# Fitting an antibody to a cold-shock protein

A protein surface built largely from strands poses a mixed chemical problem. Hydrophobic side chains lie beside acids and bases, and any polar group a binder covers needs a partner to replace the water it loses. The target here, a cold-shock protein from Leptospira, presents such a surface.

Target sequence: METYKHTLTGNVRKYIPWNRDTNRGGYGFITGNDGIEYFFNAKYSFLPETEIKEGKEVKFSLRKGFDKKRGEFVLQATKVSKP

Starting antibody Fv: VH: EVQLVESGGGLVQPGGSLRLSCAASGFSFIAFRMNWVRQAPGKGLEWVGEIKTVINDYTTHYAESVKGRFTISRDDSKNSLYLQMNSLKTEDTAVYYCARNSKPPATRLVNPGEGNPWGQGTTVTVSS VL: DIVMTQTPLSLSVTPGQPASISCKSSQSLLDSDGDTLLNWVLQKPGQSPQRLIYEASNRSSGVPDRFSGSGSGTDFTLKISRVEAEDVGVYYCMQDLKPFTFGQGTKLEIK

Modelled complex:
Amino acid sequence: METYKHTLTGNVRKYIPWNRDTNRGGYGFITGNDGIEYFFNAKYSFLPETEIKEGKEVKFSLRKGFDKKRGEFVLQATKVSKP
Amino acid sequence: EVQLVESGGGLVQPGGSLRLSCAASGFSFIAFRMNWVRQAPGKGLEWVGEIKTVINDYTTHYAESVKGRFTISRDDSKNSLYLQMNSLKTEDTAVYYCARNSKPPATRLVNPGEGNPWGQGTTVTVSS
Amino acid sequence: DIVMTQTPLSLSVTPGQPASISCKSSQSLLDSDGDTLLNWVLQKPGQSPQRLIYEASNRSSGVPDRFSGSGSGTDFTLKISRVEAEDVGVYYCMQDLKPFTFGQGTKLEIK
């Protein structure tokens, strides 16, 4: 998957922890300082899941990700790390 | 806040060329389709063309009146939109505006009402 | 192309009185998210375009609440509850679901 080199900052708006019992979770949303909300899967985060908390300031890049609900490609957050 | 600032307008002879620029700030330029719109003196707004995002391989579309003469490009690393105008005609005389779509494709804006998605324009005069 | 038809093309209004502008599209402006991509734009004399309304009914930041947008499907209306002298200019409806198309414009004047 392509990673675009444009680096952004923002804050974690919501994070749904991975739940092995339901096989769900492990994703979240970042409110970017550019005014756009971005989805991310935790596999695209350099932060361990225990450090991904609502309100945390982060740095991230953009990737072309597939949105299964819409059936189309969208911009999603990747390389989520400390600023 | 959303800002779009056009530049590069001027006086040019018919058959000449001119390159317009649009500097974008205050929003995620990479996420939005971008447009050029023009307004001839005393006339309404006329769409010139669009360029889509990297997700759509920067595909472009043009109004019939400019096809083959105008080329839209963008540089996402510089937050910049460009219009290359070749084989200019007197009927291309207009104020040229840079304009952003109201929302990005399949992505949520946090503050969709913020800012004005239109630039202030740059004037192109094609005259002998 | 989505054809946008605007009526009336000219309005002359006494200050303090209401005004209403109609816009009809040749096809639905609904996108895959359920948002209606109809915008109202004002161009005051000598100025660049300014967005007033996005998604049919939402005012842009800083737009007075005397402006309201409504409509669904293919029929849309911009209303000004009490016209003021600063409201003069040309009003355009436009869609950005597809390559931009504009109504013909409605010139608002003060009597």

HC and LC mark the antibody's heavy and light chains, each numbered sequentially; numbered residues without either label belong to the target. All structures and outcomes come from computation, not from experiment. Each variant is compared with the working design, the best so far. Initially that is the starting antibody, which has no reliably predicted position on the target.

## 1. HC G26N, S28Y and V54S

What happens when CDR-H1 gains larger side chains and CDR-H2 trades a valine for serine? The original residues have no dependable contacts to consult.

Result: The modelled interaction is about the same, and the start remains the working design. Its placement is no clearer in the variant.

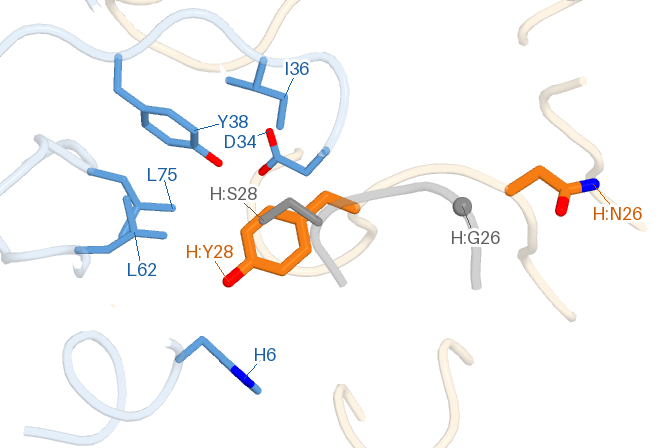
HC S28Y and G26N near target His6, Asp34 and Ile36, with old side chains gray, new ones orange and target residues blue. Dashes in these pictures mark polar contacts in a single prediction; the text goes by what most predictions agree on, which may be fewer bonds.

## 2. HC A106V, R108L and V110F

How does a greasier CDR-H3 fare? These substitutions add hydrophobic surface and remove a positive charge, at positions whose partners are unknown.

Result: It underperforms in silico and is dropped. Without a trustworthy complex, contacts cannot explain why.

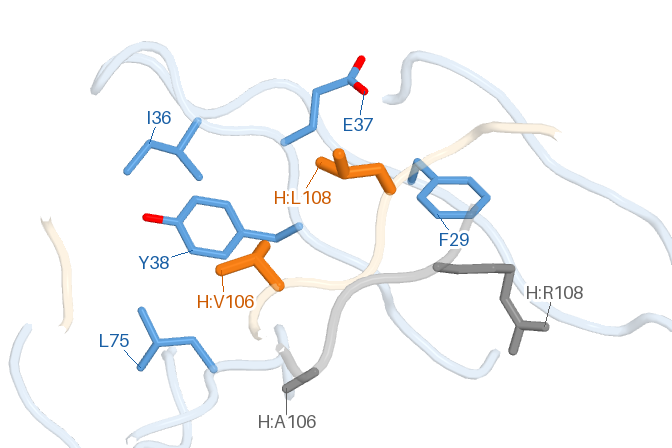
HC A106V and R108L near target Glu37 and Tyr38, with the old binder overlaid on the new pose.

## 3. HC S28Y, A106I and T107N

What about tyrosine in CDR-H1, with isoleucine and asparagine in CDR-H3? None of the outgoing residues has an established partner.

Result: The modelled interaction gets weaker, so the start stays. The docking remains uncertain.

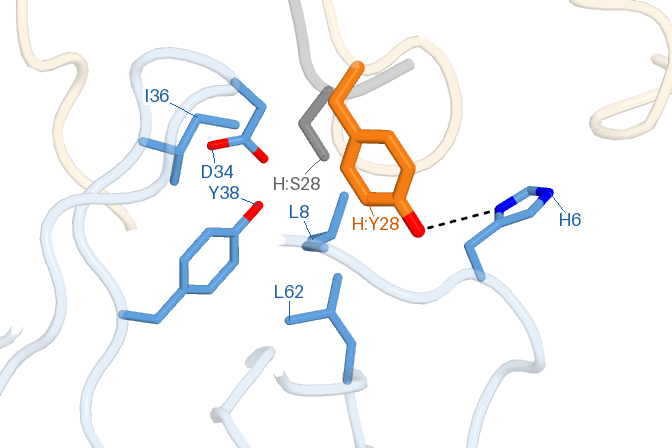
HC S28Y near target His6, Asp34 and Ile36.

## 4. HC G26H and A106D

What follows when a flexible glycine becomes histidine and an alanine becomes acidic? Neither old residue can be placed against the target.

Result: This design also underperforms in silico and is set aside, with no reliable structure to supply a reason.

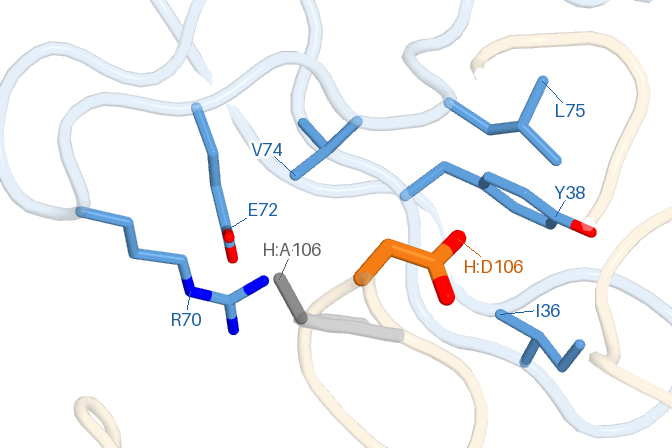
HC A106D near target Tyr38, Arg70 and Glu72.

## 5. HC F32Y and R108S

Does it matter if a phenylalanine gains a hydroxyl while an arginine shrinks to serine? Their original contacts are undetermined.

Result: A weaker modelled interaction leaves the start in place. The geometry is again too doubtful to interpret.

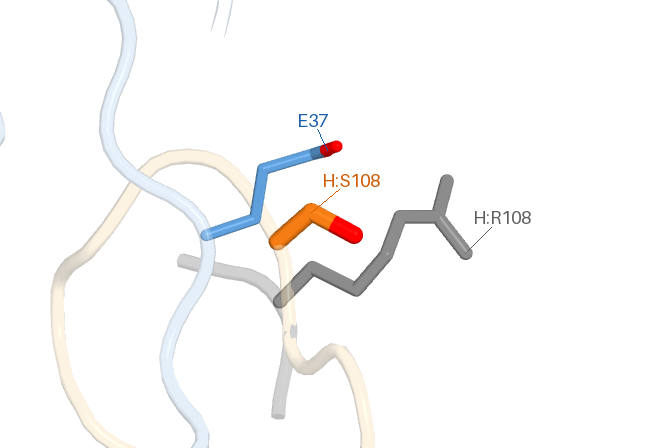
HC R108S beside target Glu37.

## 6. HC A31F, V54L and I55V

What does redistributing hydrophobic bulk across CDR-H1 and CDR-H2 do? Two side chains grow and one shrinks, all without known partners.

Result: The design performs about level with the start in silico and still lacks a settled position. Nothing carries forward.

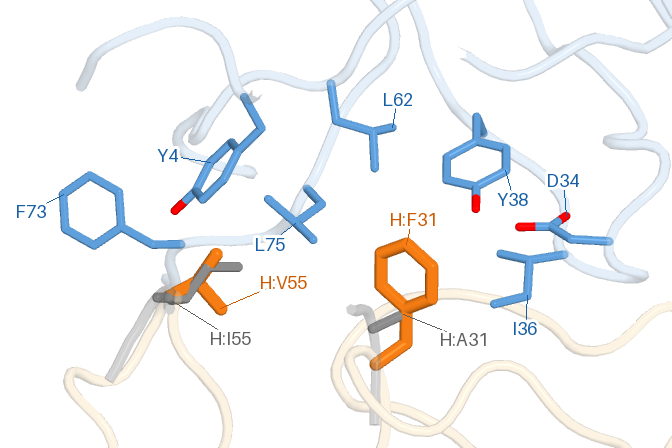
HC I55V and A31F near target Tyr4, Ile36 and Leu75.

## 7. HC F27E and R108Y

What if an aromatic residue becomes charged and a charged one becomes aromatic? Neither has defined target contacts beforehand.

Result: The pair underperforms in silico and is discarded. The complex remains unresolved, as does the cause.

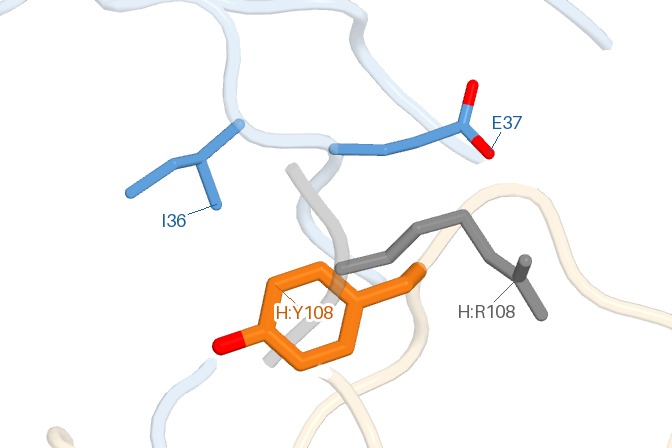
HC R108Y beside target Ile36 and Glu37.

## 8. HC P105V and N111L

How does CDR-H3 respond when a proline becomes valine and an asparagine becomes leucine? Once more, the old contacts are unknown.

Result: The modelled interaction gets much stronger, and this becomes the working design, now with a well-defined pose. HC Val105 rests against target Val74 and forms a backbone hydrogen bond with Leu75. HC Leu111 touches Gly35 and pairs with its backbone. Proline restricts the chain and lacks an amide hydrogen, so removing it may let the loop align with a target strand, although the two substitutions are not tested separately.

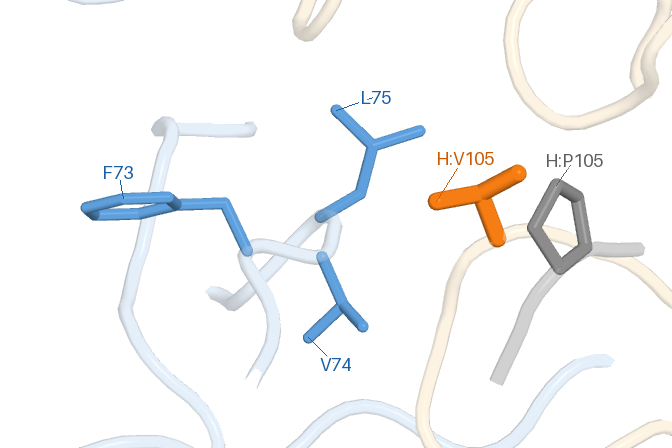
HC P105V beside target Phe73, Val74 and Leu75.

## 9. HC A106Y and L109V

What comes of enlarging one CDR-H3 residue and trimming another? HC Ala106 lies against target Tyr38, its backbone hydrogen-bonded to Arg70, while HC Leu109 only grazes Gly35 and Ile36.

Result: The design underperforms by a wide margin in silico and is dropped. The defined pose disappears, perhaps because tyrosine cannot fit where alanine sits.

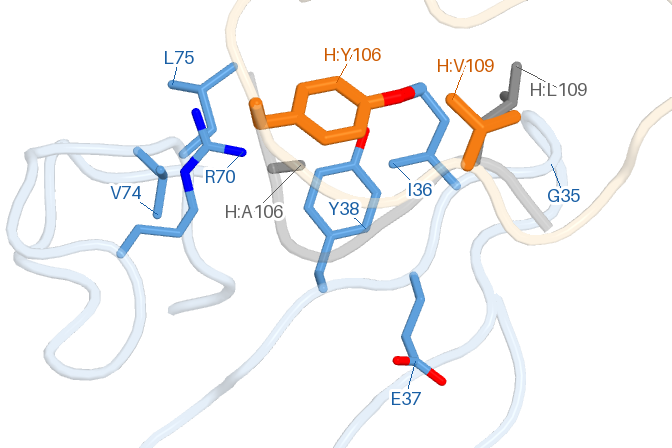
HC A106Y and L109V near target Ile36, Tyr38 and Arg70.

## 10. HC V54L and T107V

What is the effect of lengthening a valine and swapping a threonine's hydroxyl for a methyl? HC Val54 touches target Tyr4. HC Thr107 contacts Phe29 and Glu37 and hydrogen-bonds to the backbones of Glu37 and Phe39.

Result: The modelled interaction gets weaker, and neither substitution is kept. HC Leu54 still meets Tyr4. HC Val107 adds packing against Tyr38 and Phe39 and a backbone bond to Arg70, but loses the hydrogen bond to Phe39; HC Ile30 also leaves His6. Extra packing may be poor compensation for a well-placed hydroxyl.

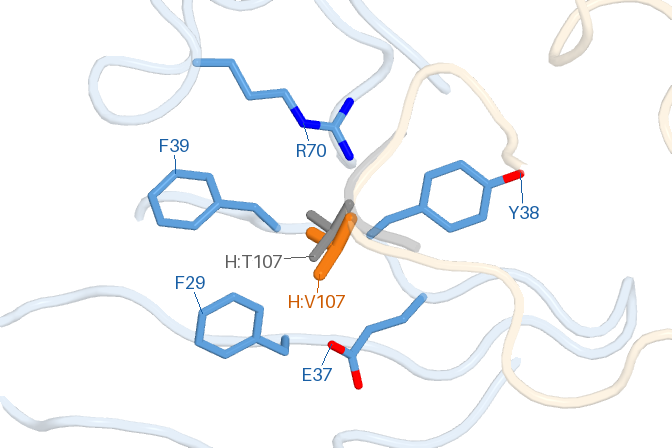
HC T107V among target Phe29, Glu37, Tyr38 and Phe39.

## 11. HC I30F and T107P, LC P99R

How do a new ring in CDR-H1, a proline in CDR-H3 and an arginine in CDR-L3 combine? HC Ile30 touches target His6, HC Thr107 bonds to Glu37 and Phe39, and LC Pro99 has no consistent target contact.

Result: They make the modelled interaction much weaker and are rejected. HC Phe30 additionally reaches Leu62 and Leu75, HC Val105 shifts from Val74 to Leu75, and LC Arg99 finds no lasting partner. HC Pro107 makes only a backbone bond to Arg70. Lacking both hydroxyl and amide hydrogen, it probably disrupts pairing with the target strand.

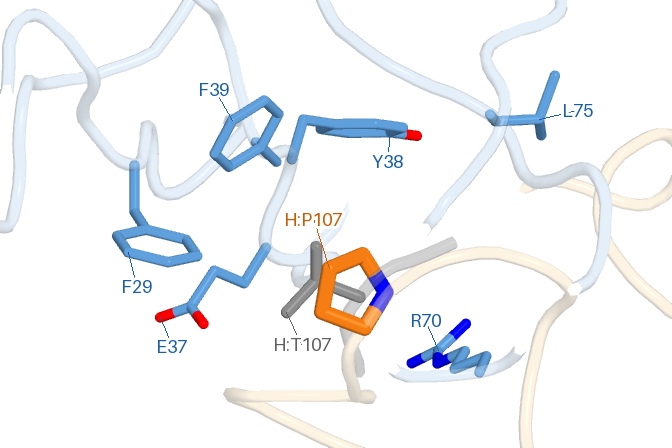
HC T107P near target Glu37, Phe39 and Arg70.

## 12. HC I30V and I55V

What if two isoleucines each lose a carbon? HC Ile30 contacts target His6. HC Ile55 sits among Tyr4, Lys64, Phe73, Val74 and Leu75, with a backbone hydrogen bond to Lys64.

Result: This variant outperforms the working design in silico and replaces it. HC Val30 merely brushes Leu62 and Leu75, while HC Val55 gives up Tyr4 and the hydrogen bond but keeps its other packing. Elsewhere, HC Val110 gains Thr31. Smaller side chains might let CDR-H3 settle, but the contacts do not clearly explain the gain.

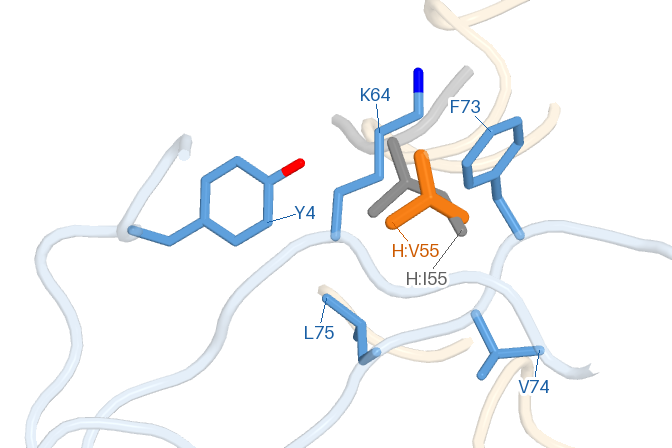
HC I55V among target Tyr4, Lys64, Phe73, Val74 and Leu75.

## 13. HC T107G and R108K

How do glycine and lysine serve in the middle of CDR-H3? HC Thr107 engages target Phe29, Glu37, Phe39 and Arg70. HC Arg108 lies along Glu37 with a salt bridge and a backbone bond, though it is also near the positive Arg13.

Result: The modelled interaction weakens, so design 12 stands. Both new residues retain only their backbone bonds to Glu37, and HC Val110 loses Thr31 and Glu37. Backbone pairing seems to need side-chain support, and lysine's charge does not preserve the salt bridge here.

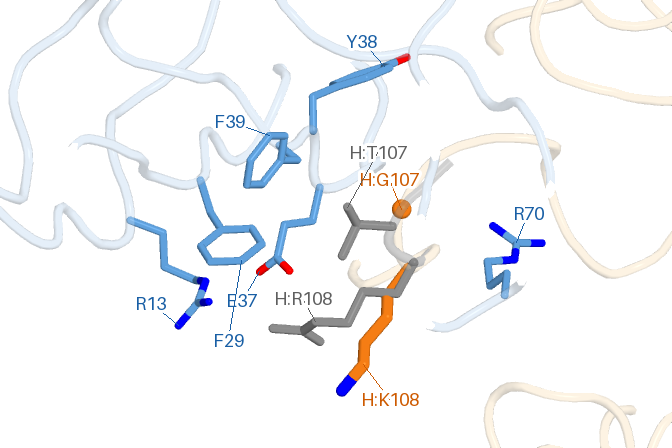
HC T107G and R108K near target Arg13, Phe29, Glu37 and Phe39.

## 14. HC V54I, V110I and L111N

What happens when two valines become isoleucine and HC position 111 returns to asparagine? HC Val54 touches target Tyr4, HC Val110 touches Thr31 and Glu37, and HC Leu111 rests on Gly35. The latter two also pair with the Gly35 backbone.

Result: The modelled interaction gets stronger, making this the working design. HC Ile54 keeps Tyr4, and HC Ile110 extends its packing to Gly35 and Ile36, while HC Asn111 has no persistent contact. HC Ser28 and HC Ala31 now reach Ile36, and HC Val55 hydrogen-bonds to Lys64. Fuller burial of Ile36 plausibly helps. The leucine appears dispensable here, which points to HC P105V as the likelier contributor in design 8.

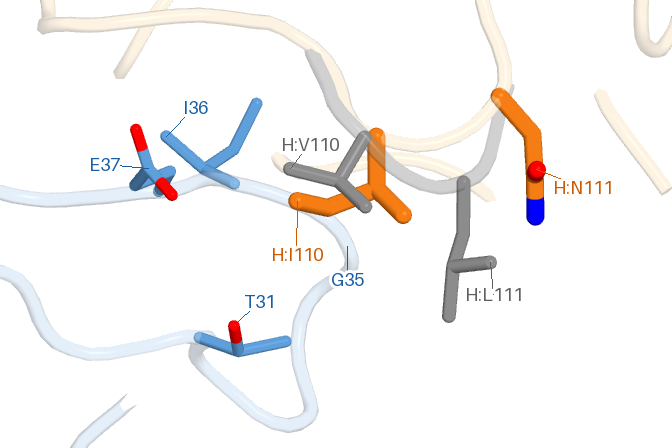
HC V110I and L111N beside target Thr31, Gly35, Ile36 and Glu37.

## 15. HC A106T and R108H

How do threonine and histidine suit the positions flanking HC Thr107? HC Ala106 meets target Tyr38 and Arg70, and HC Arg108 forms the salt bridge with Glu37.

Result: In silico, the design underperforms heavily and is not retained. HC Thr106 adds contact with Ile36, and HC His108 stays against Glu37 without the salt bridge. HC Thr107 loses its backbone bond to Glu37, while HC Ser28 and HC Ala31 leave Ile36. Crowding by threonine and the mostly neutral histidine could both contribute.

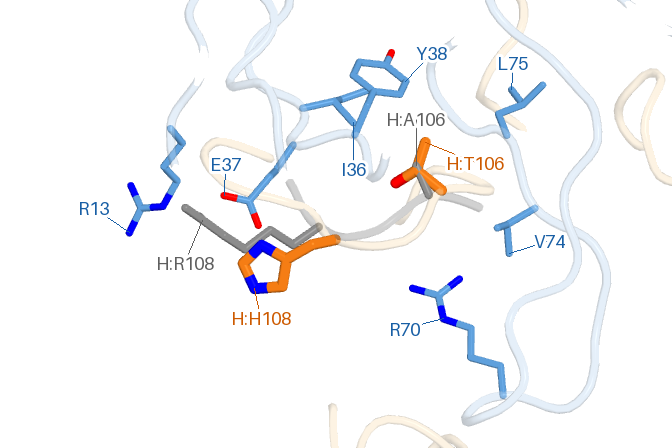
HC A106T and R108H near target Ile36, Glu37, Tyr38 and Arg70.

## 16. HC V55Y, P104Q and V105T

What do polar groups bring to three hydrophobic positions? HC Val55 nestles against target Lys64 and Phe73 through Leu75, HC Pro104 touches Ile36, and HC Val105 contacts Val74 and Leu75.

Result: The modelled interaction becomes far weaker, and design 14 stays. The antibody can no longer be placed reliably. Tyrosine's bulk or the cost of burying polar groups may be responsible.

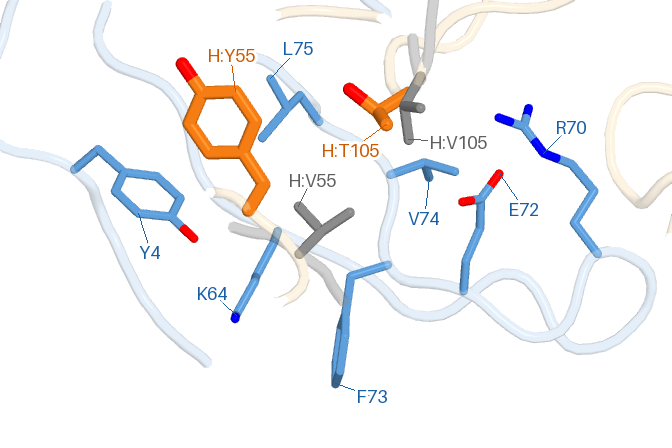
HC V55Y and V105T near target Lys64, Phe73, Val74 and Leu75.

## 17. HC A31S and F32W

What about a hydroxyl and a larger ring in CDR-H1? HC Ala31 and HC Phe32 both lean on target Ile36.

Result: This pair underperforms sharply in silico and is left behind. HC Ser31 hydrogen-bonds to Tyr38 and HC Trp32 keeps Ile36, but HC positions 28, 31 and 104 all lose Ile36, and HC Val55 loses its bond to Lys64. The new hydrogen bond apparently cannot offset the disturbed packing.

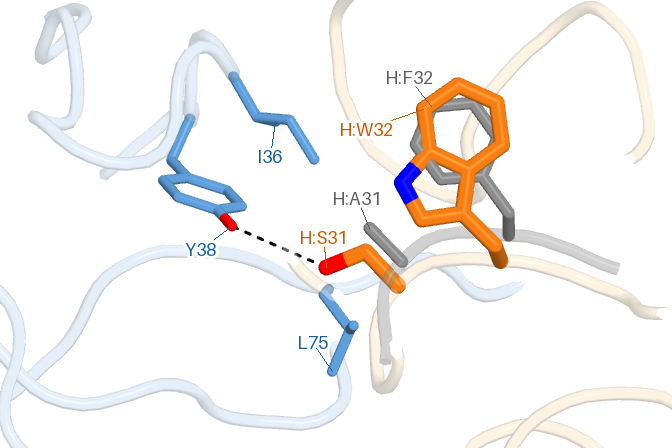
HC A31S and F32W near target Ile36, Tyr38 and Leu75.

## 18. HC V105M and I110V

What if one hydrophobic side chain lengthens while another shortens? HC Val105 touches target Val74 and pairs with the Leu75 backbone; HC Ile110 covers Thr31 and Gly35 through Glu37.

Result: The modelled interaction is essentially unchanged, so the working design stays. HC Met105 turns to Glu72 and HC Val110 contacts only Gly35 and Ile36, but both keep their backbone bonds, which may explain the tolerance. HC Pro104 gains a bond to Arg70 as HC Val55 loses its bond to Lys64.

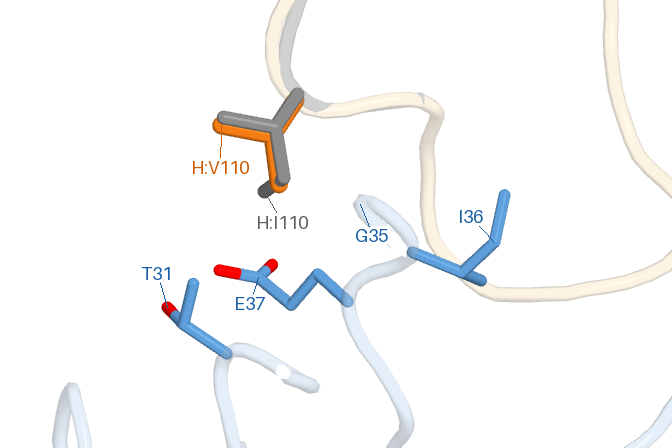
HC I110V beside target Thr31, Gly35, Ile36 and Glu37.

## What this target wants

Design 14 is the best overall and far outperforms the start in silico. It carries HC I30V, V54I, I55V, P105V and V110I, and its interface is confidently predicted.

Final sequence: VH: EVQLVESGGGLVQPGGSLRLSCAASGFSFVAFRMNWVRQAPGKGLEWVGEIKTIVNDYTTHYAESVKGRFTISRDDSKNSLYLQMNSLKTEDTAVYYCARNSKPVATRLINPGEGNPWGQGTTVTVSS VL: DIVMTQTPLSLSVTPGQPASISCKSSQSLLDSDGDTLLNWVLQKPGQSPQRLIYEASNRSSGVPDRFSGSGSGTDFTLKISRVEAEDVGVYYCMQDLKPFTFGQGTKLEIK

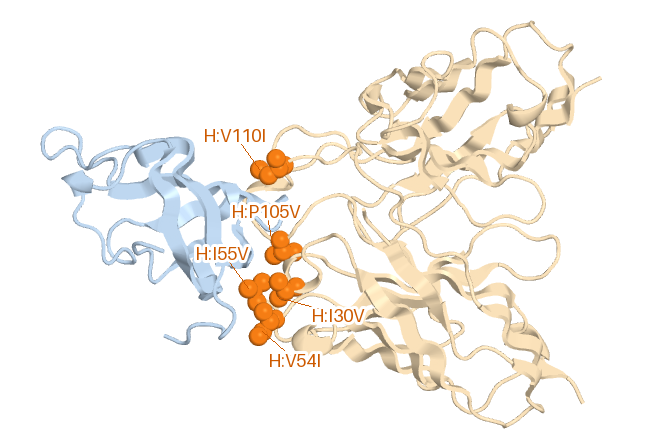
The whole final complex, with the target pale blue, the binder pale orange and side chains that differ from the start as orange spheres.

The predictions favor a CDR-H3 that pairs its backbone with target Gly35, Glu37 and Leu75. Because substitutions always come in groups, individual preferences are inferences. The favored pattern is valine or methionine at HC 105, a small alanine at HC 106, threonine at HC 107 to bond with Phe39, arginine at HC 108 to bridge to Glu37, and isoleucine or valine at HC 110.

Around that loop, HC Ser28, HC Ala31 and HC Phe32 join HC Pro104 in enclosing target Ile36. Branched hydrophobic residues suit CDR-H2, with HC Ile54 on Tyr4 and HC Val55 against Phe73 through Leu75. Salt bridges from HC Arg33 to Glu72 and LC Asp33 to Arg70 complete the modelled interface, though neither is varied.

The predictions disfavor designs with proline at HC 105 or 107, anything larger than alanine at HC 106, or loss of the hydroxyl at HC 107 or the arginine at HC 108. They also caution against extra bulk or polarity that unsettles the packing around target Ile36 and Val74.